Mutants of an antibody Fv against an anti-sigma factor antagonist

The target was an anti-sigma factor antagonist from Acanthopleuribacteraceae.

Target sequence: MTVKCDTLDNLTVIRVAGRLDSVTCSELEDKTLRTIGAGQHNLILDLSEVPFISSAGLRVILIATKKVHGQGKLVLCGLKAQVREIIEMAGFHNIIKVYDDLEGAKAVFG

Starting Fv, numbered sequentially along each chain: VH: EVQLVQSGAEVKKPGSSVKVSCKASGYTFTDYPMHWVRQAPGQGLEWIGYIDPEDGETKYAQKFQGRVTLTSDKSTSTAYMELSSLRSEDTAVYYCARKEPLMFALDVWGQGTTVTVSS VL: DIQMTQSPSSLSASVGDRVTITCRASEHVLLLLSWYQQKPGKVPKLLIYNADFLEEGVPSRFSGSGSGTDFTLTISSLQPEDVATYYCQHSLNGLFTFGQGTRLEIK

Modelled complex:
Amino acid sequence: MTVKCDTLDNLTVIRVAGRLDSVTCSELEDKTLRTIGAGQHNLILDLSEVPFISSAGLRVILIATKKVHGQGKLVLCGLKAQVREIIEMAGFHNIIKVYDDLEGAKAVFG
Amino acid sequence: EVQLVQSGAEVKKPGSSVKVSCKASGYTFTDYPMHWVRQAPGQGLEWIGYIDPEDGETKYAQKFQGRVTLTSDKSTSTAYMELSSLRSEDTAVYYCARKEPLMFALDVWGQGTTVTVSS
Amino acid sequence: DIQMTQSPSSLSASVGDRVTITCRASEHVLLLLSWYQQKPGKVPKLLIYNADFLEEGVPSRFSGSGSGTDFTLTISSLQPEDVATYYCQHSLNGLFTFGQGTRLEIK
């Protein structure tokens, strides 16, 4: 699993590749919390190279969403079919905006 | 302060209907789905369904499908539960409770409305 | 339908005891599990959400753990005011189901 962050002004794009499970999710949590702690509250989580997400991965997304709430927003993009199904079963699509790709997600932050 | 205030106790005959109201205050009504839960005397909690006041979407537990109708009125911040074809086993305390979206849980509960169904 | 089975159905413990209550889901519910406390004559109160997050104002002696199908509520040091019935509840697919409840008493 790899995590890459690209920050531009008031927007950080966090790209994840590989499985998000209990073994791998701590790196994502760490980088996400550091980004928010540095003052960035507008986040895109690009999951286009993530084939699977577990409850531990969902927990990281929830923590990040809660921490930016009221100050900015976190959005998701590029969900593969299996990940999209899990996100929808959990009901996360009702609290987090989901876009087809990174370009669409970036457009929301203008 | 966030509050849910429900209508008063009801005594009903079998075969009739009951409509319970739940008035919300202290928050943006349309941001939080409203759930309904009942508790028969001496028994546990039983989920009935929810309504999303923003768009009117409803979902019902299978047991209540066809007998329950959930509605809301945005202008008065009030949710309603109507249960028809009442039977004695519908005797219970009926609660409204709001769902906090990020918690996926019922964070604020009404005081409950006792519905007694007897001949 | 997903059934939620709590264990035990009732228990009696002494002040200061560590108490554990378990909840088993018949199917995987991710982390979407909450715990509620209902004291005698009172409305239910949320304690734990999303398996292990503590609700504001809830004493730190309460904690939750688990994911998937097996979940636990723990009271690290039982207090007299913890006499209540405890319920677990899942919210998978927007459907809520409560466990049958666990009655906790002080002996």

Every structure and outcome here reflects how a prediction model saw the interface, and none was measured in a lab.

The first mutant, heavy-chain Leu102Ile/Phe104Tyr with light-chain Leu30Asp/Phe53Leu, was far inferior by the score to the starting design, which served as the reference. In the reference, heavy-chain Leu102 lay against target Lys66 and Ile95, and heavy-chain Phe104 against target Gly91, Phe92 and Ile95. Light-chain Leu30 met target Leu58, Ile86 and Ala90, while light-chain Phe53 covered target Arg59 and Ile63. The mutant could not be placed reliably. A carboxylate in the nonpolar site of Leu30 was a plausible cause, but no mutation was isolated.

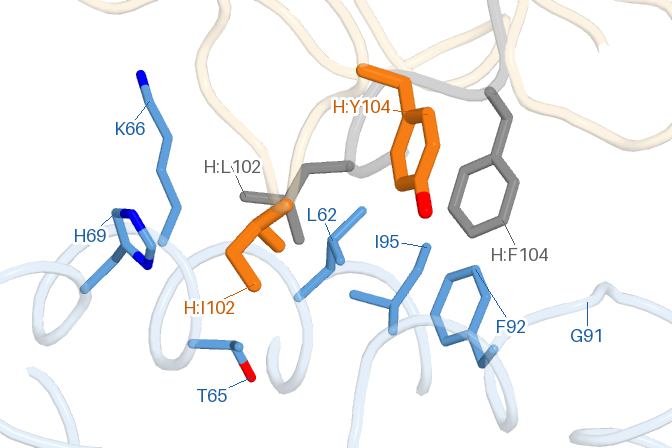
Heavy-chain Leu102Ile/Phe104Tyr near target Lys66, Phe92 and Ile95, with old side chains gray, new ones orange and target residues blue. These views use one predicted model apiece and draw its polar contacts as dashes; the text goes by what most predictions agree on, which may be fewer bonds.

Light-chain Leu30Ala/Phe53Ile was also far inferior by the score. No dependable binding geometry emerged. Alanine would probably fall short of target Leu58 and Ile86, and isoleucine would offer target Arg59 no flat ring, though the two effects could not be separated.

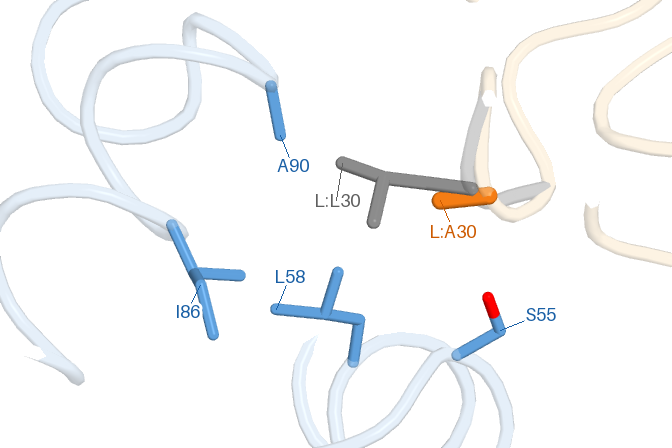
Light-chain Leu30Ala, laid onto the reference pose, near target Leu58, Ile86 and Ala90.

Heavy-chain Leu102Phe with light-chain Gly94Gln was superior by the score. In CDR-H3, the phenylalanine kept the leucine's contacts with target Lys66 and Ile95 and extended to target His69. In CDR-L3, where glycine had made no lasting contact, glutamine grazed target Glu88 through Gly91 and Asn94. Either gain in reach could have helped. Both mutations were carried into the new reference.

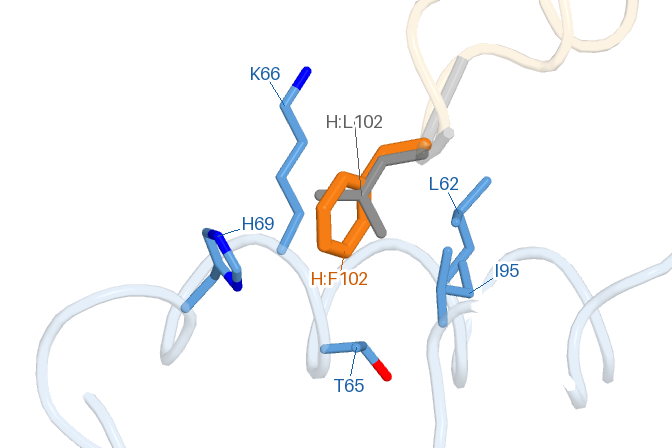
Heavy-chain Leu102Phe beside target Lys66, His69 and Ile95.

Against that reference, light-chain Leu30Val/Phe53Ala proved far inferior by the score. Valine in CDR-L1 gave up target Leu58, Ile86 and Ala90 for target Ser55, and alanine in CDR-L2 only skimmed target Arg59. Light-chain Leu31 picked up target Ser55 too, and the framework hydrogen bond from light-chain Tyr49 to target Lys66 disappeared. This suggested a light chain that had shifted away from the hydrophobic patch.

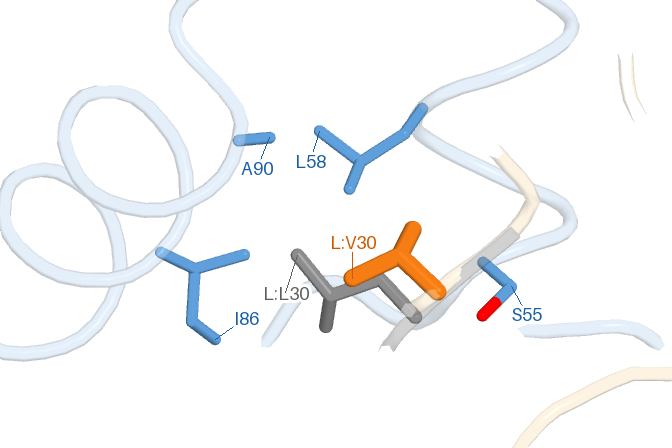
Light-chain Leu30Val with target Ser55, Leu58, Ile86 and Ala90.

The next mutant combined heavy-chain Pro101Trp with light-chain Leu30Ile/Leu32Ile/Asn50Lys and was far inferior by the score. Heavy-chain Pro101 had only brushed target Ile95, while light-chain Leu32 had rested on target Ala90 and light-chain Asn50 on target Leu62. The new placement was too uncertain to show whether the bulky indole, the reshaped leucines or the added charge was responsible.

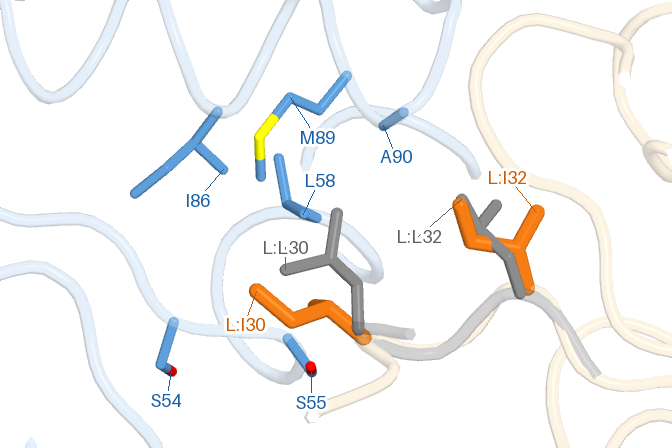
Light-chain Leu30Ile/Leu32Ile, overlaid on the reference pose, near target Leu58, Ile86 and Ala90.

Heavy-chain Phe102Trp with light-chain Leu32Ile/Asp52Lys/Leu92Val came out far inferior by the score. It gave no trustworthy pose. Light-chain Asp52 had formed a salt bridge with target Arg59, so lysine there would be expected to turn attraction into repulsion. The other mutations could also have contributed, for example by shortening light-chain Leu92, which had leaned on target Met89.

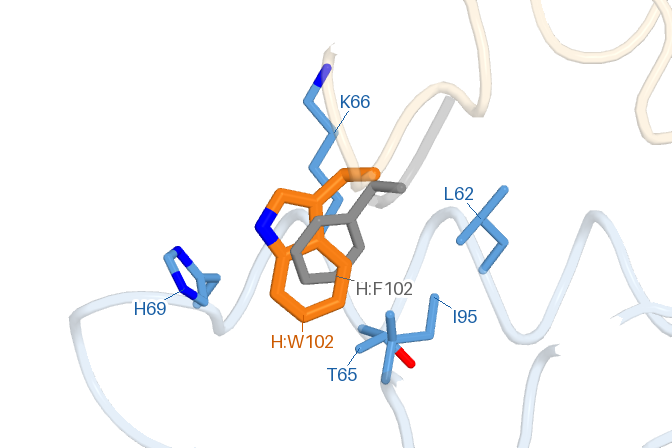
Heavy-chain Phe102Trp near target Thr65, Lys66, His69 and Ile95.

Light-chain Leu30Val on its own was far inferior by the score. This single mutation left the complex without a settled pose. Valine is hydrophobic, but it is shorter than leucine and branches closer to the backbone. The patch at target Leu58, Ile86 and Ala90 therefore seemed to require a particular reach and shape as well as a nonpolar partner.

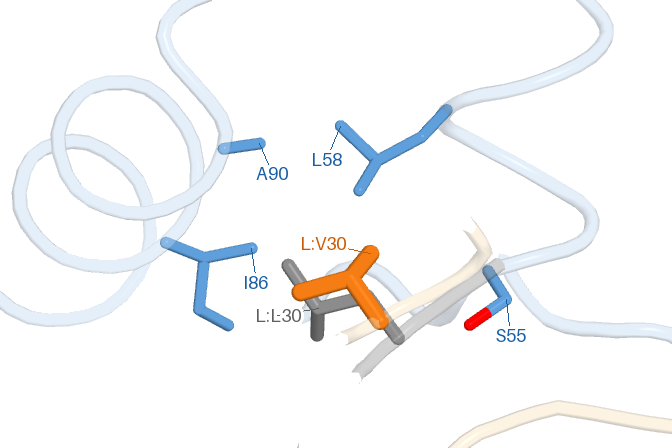
Light-chain Leu30Val beside target Leu58, Ile86 and Ala90.

Light-chain Tyr49Phe/Asp52Tyr was, by the score, far inferior to the reference. Phenylalanine lacked the hydroxyl that had bonded to target Lys66, and tyrosine lacked the charge that had paired with target Arg59. With both polar groups removed together and no reliable structure, their separate costs stayed unknown.

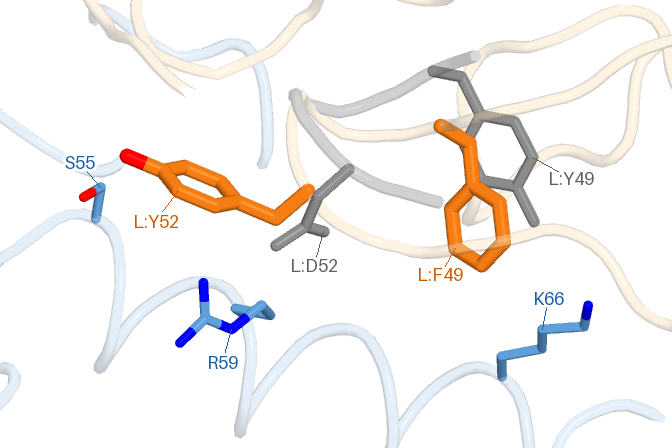
Light-chain Tyr49Phe/Asp52Tyr with target Ser55, Arg59 and Lys66.

Pairing heavy-chain Phe104Leu with light-chain Asn50Thr gave a mutant far inferior by the score. The leucine still touched target Phe92 but lost target Gly91 and Ile95. The threonine kept the asparagine's contact with target Leu62, and light-chain Leu31 gained target Ser55. Reduced coverage by CDR-H3 was the more visible explanation, although an effect of the threonine could not be excluded.

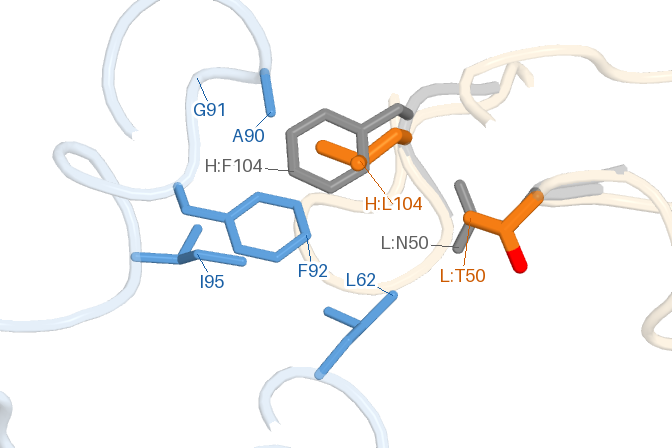
Heavy-chain Phe104Leu and light-chain Asn50Thr near target Leu62, Gly91, Phe92 and Ile95.

Light-chain Leu30Phe/Leu32Gly/Tyr49Phe/Asp52Leu was far inferior by the score, and its position on the target was unresolved. It put a rigid ring in the site by target Leu58, deleted the side chain over target Ala90, and removed the polar partners of target Lys66 and Arg59. Any of these could have mattered.

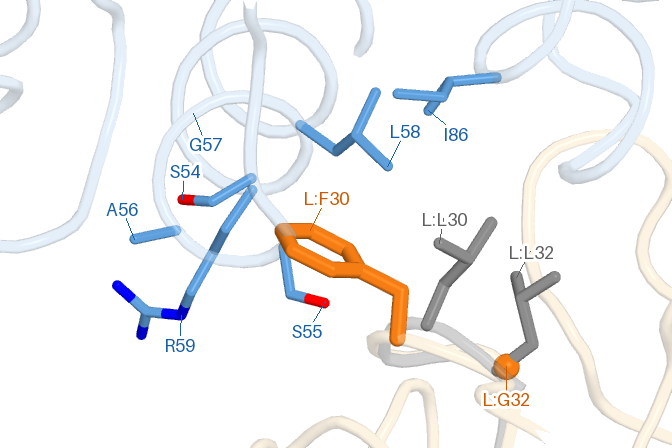
Light-chain Leu30Phe/Leu32Gly, superposed on the reference pose, near target Ser55, Leu58 and Ile86.

The single mutation light-chain Leu31Asp was far inferior by the score. Leucine had lain against target Leu58 and Arg59, whereas aspartate touched only target Ser55 and made no salt bridge with the arginine. Light-chain Leu30 also lost target Leu58, and light-chain Tyr49 lost its bond to target Lys66. Despite the nearby positive charge, this position appeared to need nonpolar surface.

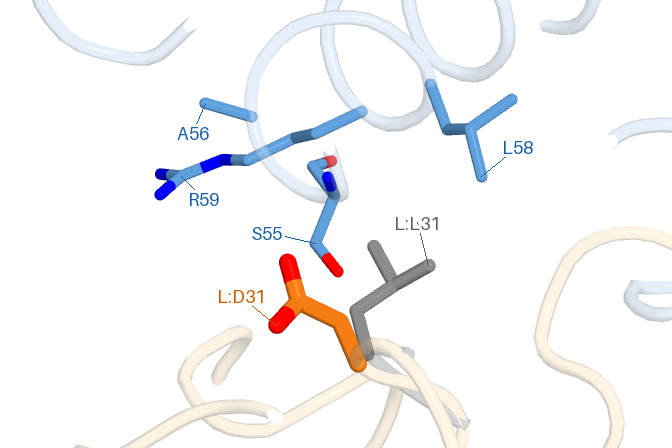
Light-chain Leu31Asp with target Ser55, Leu58 and Arg59.

Light-chain Phe53Lys likewise proved far inferior by the score. In place of a ring against target Arg59 and Ile63, it set a positive charge close to that arginine, making repulsion a likely cause. Light-chain Gln94 gained a hydrogen bond to target Asn94, while the one from light-chain Tyr49 to target Lys66 was lost.

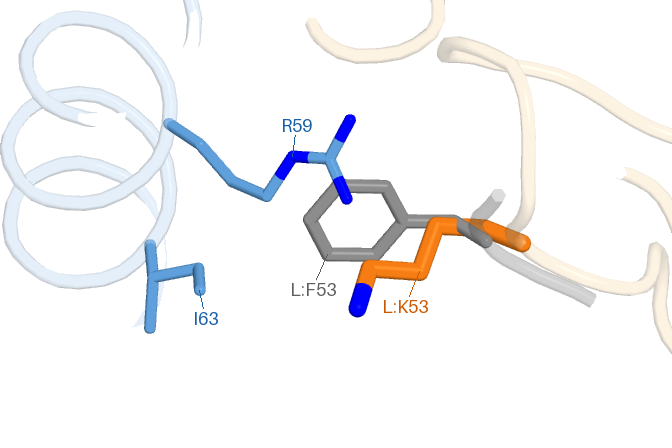
Light-chain Phe53Lys beside target Arg59 and Ile63.

Light-chain Leu30Asn, tried alone, was far inferior by the score. The Fv could no longer be positioned with any certainty. Asparagine branches at the same atom as leucine but ends in a polar amide, which would probably find few hydrogen-bond partners against target Leu58, Ile86 and Ala90. A similar outline was apparently not enough without the nonpolar chemistry.

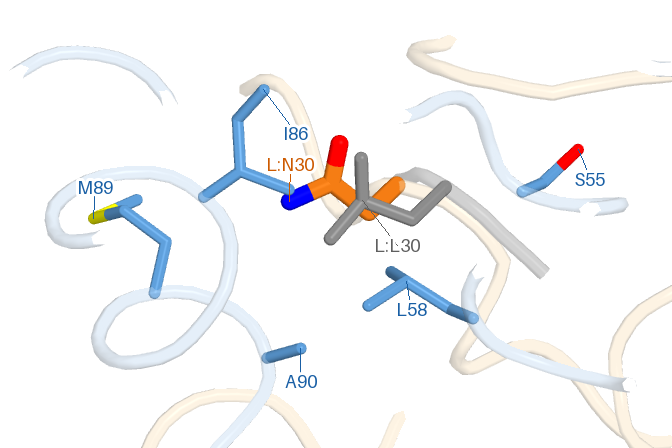
Light-chain Leu30Asn near target Leu58, Ile86, Met89 and Ala90.

With light-chain Leu30Ile/Leu32Val/Tyr49Gly/Phe53Leu, the design was far inferior by the score. The isoleucine retained only target Ile86, the valine and glycine made no persistent contact, and the new leucine hardly reached target Arg59. Heavy-chain Phe104 gained target Leu62, which apparently did not offset the general thinning of the light-chain interface.

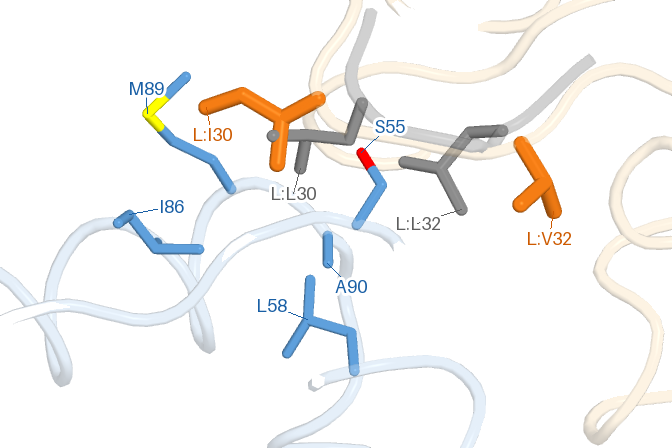
Light-chain Leu30Ile/Leu32Val with target Leu58, Ile86, Met89 and Ala90.

Light-chain Leu31Phe was superior by the score. The ring kept the leucine's contacts with target Leu58 and Arg59 and added target Ser55, Leu62 and Phe92. Heavy-chain Phe104 also reached target Leu62, and light-chain Asn50 gained a backbone hydrogen bond to target Arg59. The larger nonpolar side chain seemed to fill the space between the target's helical segments more completely. The bond from light-chain Tyr49 to target Lys66 was lost here too, so it was evidently dispensable in this setting. The mutant became the reference.

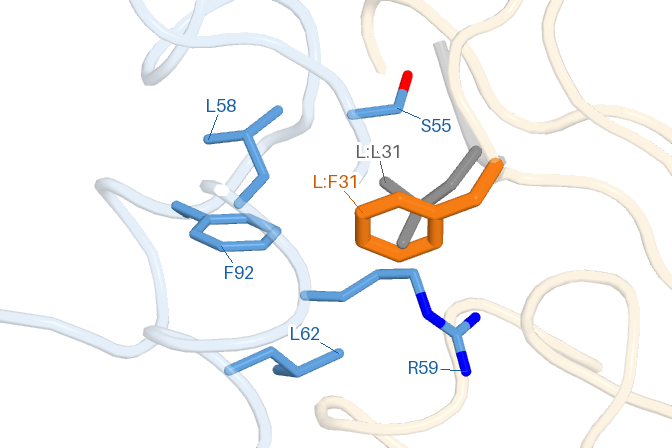
Light-chain Leu31Phe among target Ser55, Leu58, Arg59, Leu62 and Phe92.

Heavy-chain Tyr32His/Asp52Lys with light-chain Phe53Gly/Leu95Ile came out superior by the score to that reference. Heavy-chain Lys52 in CDR-H2 formed a hydrogen bond to target Asn94, where the shorter aspartate had made no lasting contact, and light-chain Gln94 gained one to the backbone of target Met89. Heavy-chain position 32 and light-chain position 95 did not engage the target consistently before or after. Glycine at light-chain position 53 gave up target Arg59 and Ile63, so the ring was not essential in this background, although its removal was not shown to help. The new hydrogen bonds may have outweighed that loss, but no single mutation could be credited. All four were carried into the reference.

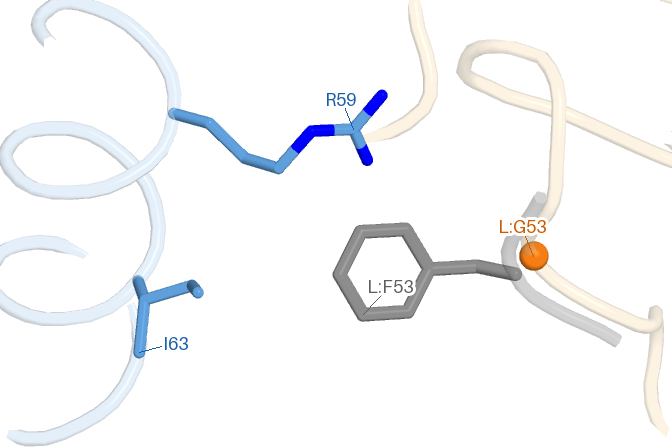
Light-chain Phe53Gly beside target Arg59 and Ile63.

Light-chain Leu30Val/Asn50Asp was far inferior by the score. Valine again traded the nonpolar patch, here target Leu58 and Ala90, for target Ser55. The aspartate kept the backbone hydrogen bond to target Arg59 without adding a salt bridge, and heavy-chain Phe102 lost its contact with target Thr65. The earlier result for valine alone made it the likelier cause, though the aspartate was never tested separately.

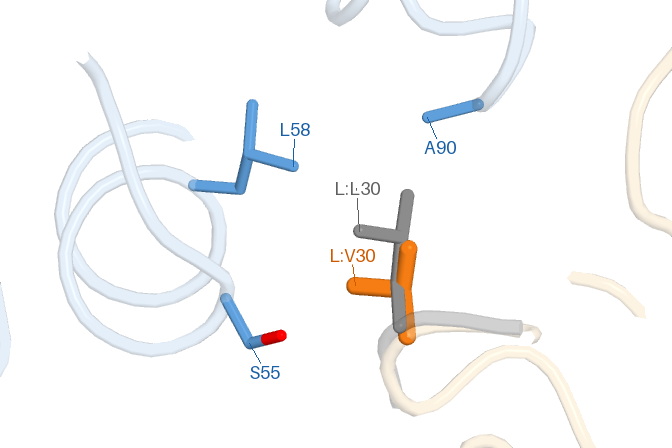
Light-chain Leu30Val near target Ser55, Leu58 and Ala90.

The best design overall carried heavy-chain Tyr32His/Asp52Lys/Leu102Phe and light-chain Leu31Phe/Phe53Gly/Gly94Gln/Leu95Ile. It was far superior by the score to the starting design, and its interface was predicted with confidence.

Final Fv: VH: EVQLVQSGAEVKKPGSSVKVSCKASGYTFTDHPMHWVRQAPGQGLEWIGYIKPEDGETKYAQKFQGRVTLTSDKSTSTAYMELSSLRSEDTAVYYCARKEPFMFALDVWGQGTTVTVSS VL: DIQMTQSPSSLSASVGDRVTITCRASEHVLFLLSWYQQKPGKVPKLLIYNADGLEEGVPSRFSGSGSGTDFTLTISSLQPEDVATYYCQHSLNQIFTFGQGTRLEIK

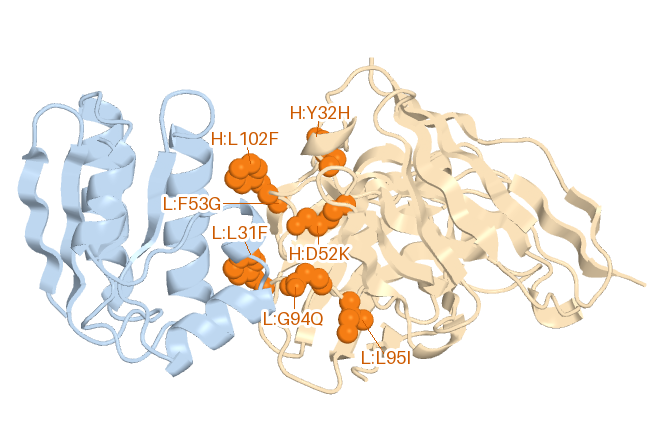
The whole final complex, with the target pale blue, the Fv pale orange and the side chains that differ from the start as orange spheres.

Against this target, the predictions favored a closely fitted hydrophobic core built from CDR-L1 and CDR-H3. The clearest evidence came from single mutations. Light-chain position 30 did best as leucine against target Leu58 and Ala90, and light-chain position 31 as phenylalanine spanning target Leu58, Leu62 and Phe92. Phenylalanines also suited heavy-chain position 102, by target Lys66, His69 and Ile95, and heavy-chain position 104, by target Leu62, Gly91 and Phe92, although these sites were varied only in combinations. Light-chain Leu32 and Leu92 completed the nonpolar surface over target Ala90 and Met89.

Around that core, the favored design placed polar partners. Light-chain Asp52 paired with target Arg59, and light-chain Asn50 made a backbone hydrogen bond to the same residue. Light-chain Asn93 and Gln94 bonded to the target backbone at Met89, the glutamine also at Glu88, and heavy-chain Lys52 reached target Asn94. The ring at light-chain position 53 and the hydrogen bond from light-chain Tyr49 could be spared when other contacts grew. The predictions argued against a shorter or polar side chain at light-chain position 30, an acid at light-chain position 31, and a positive charge beside target Arg59.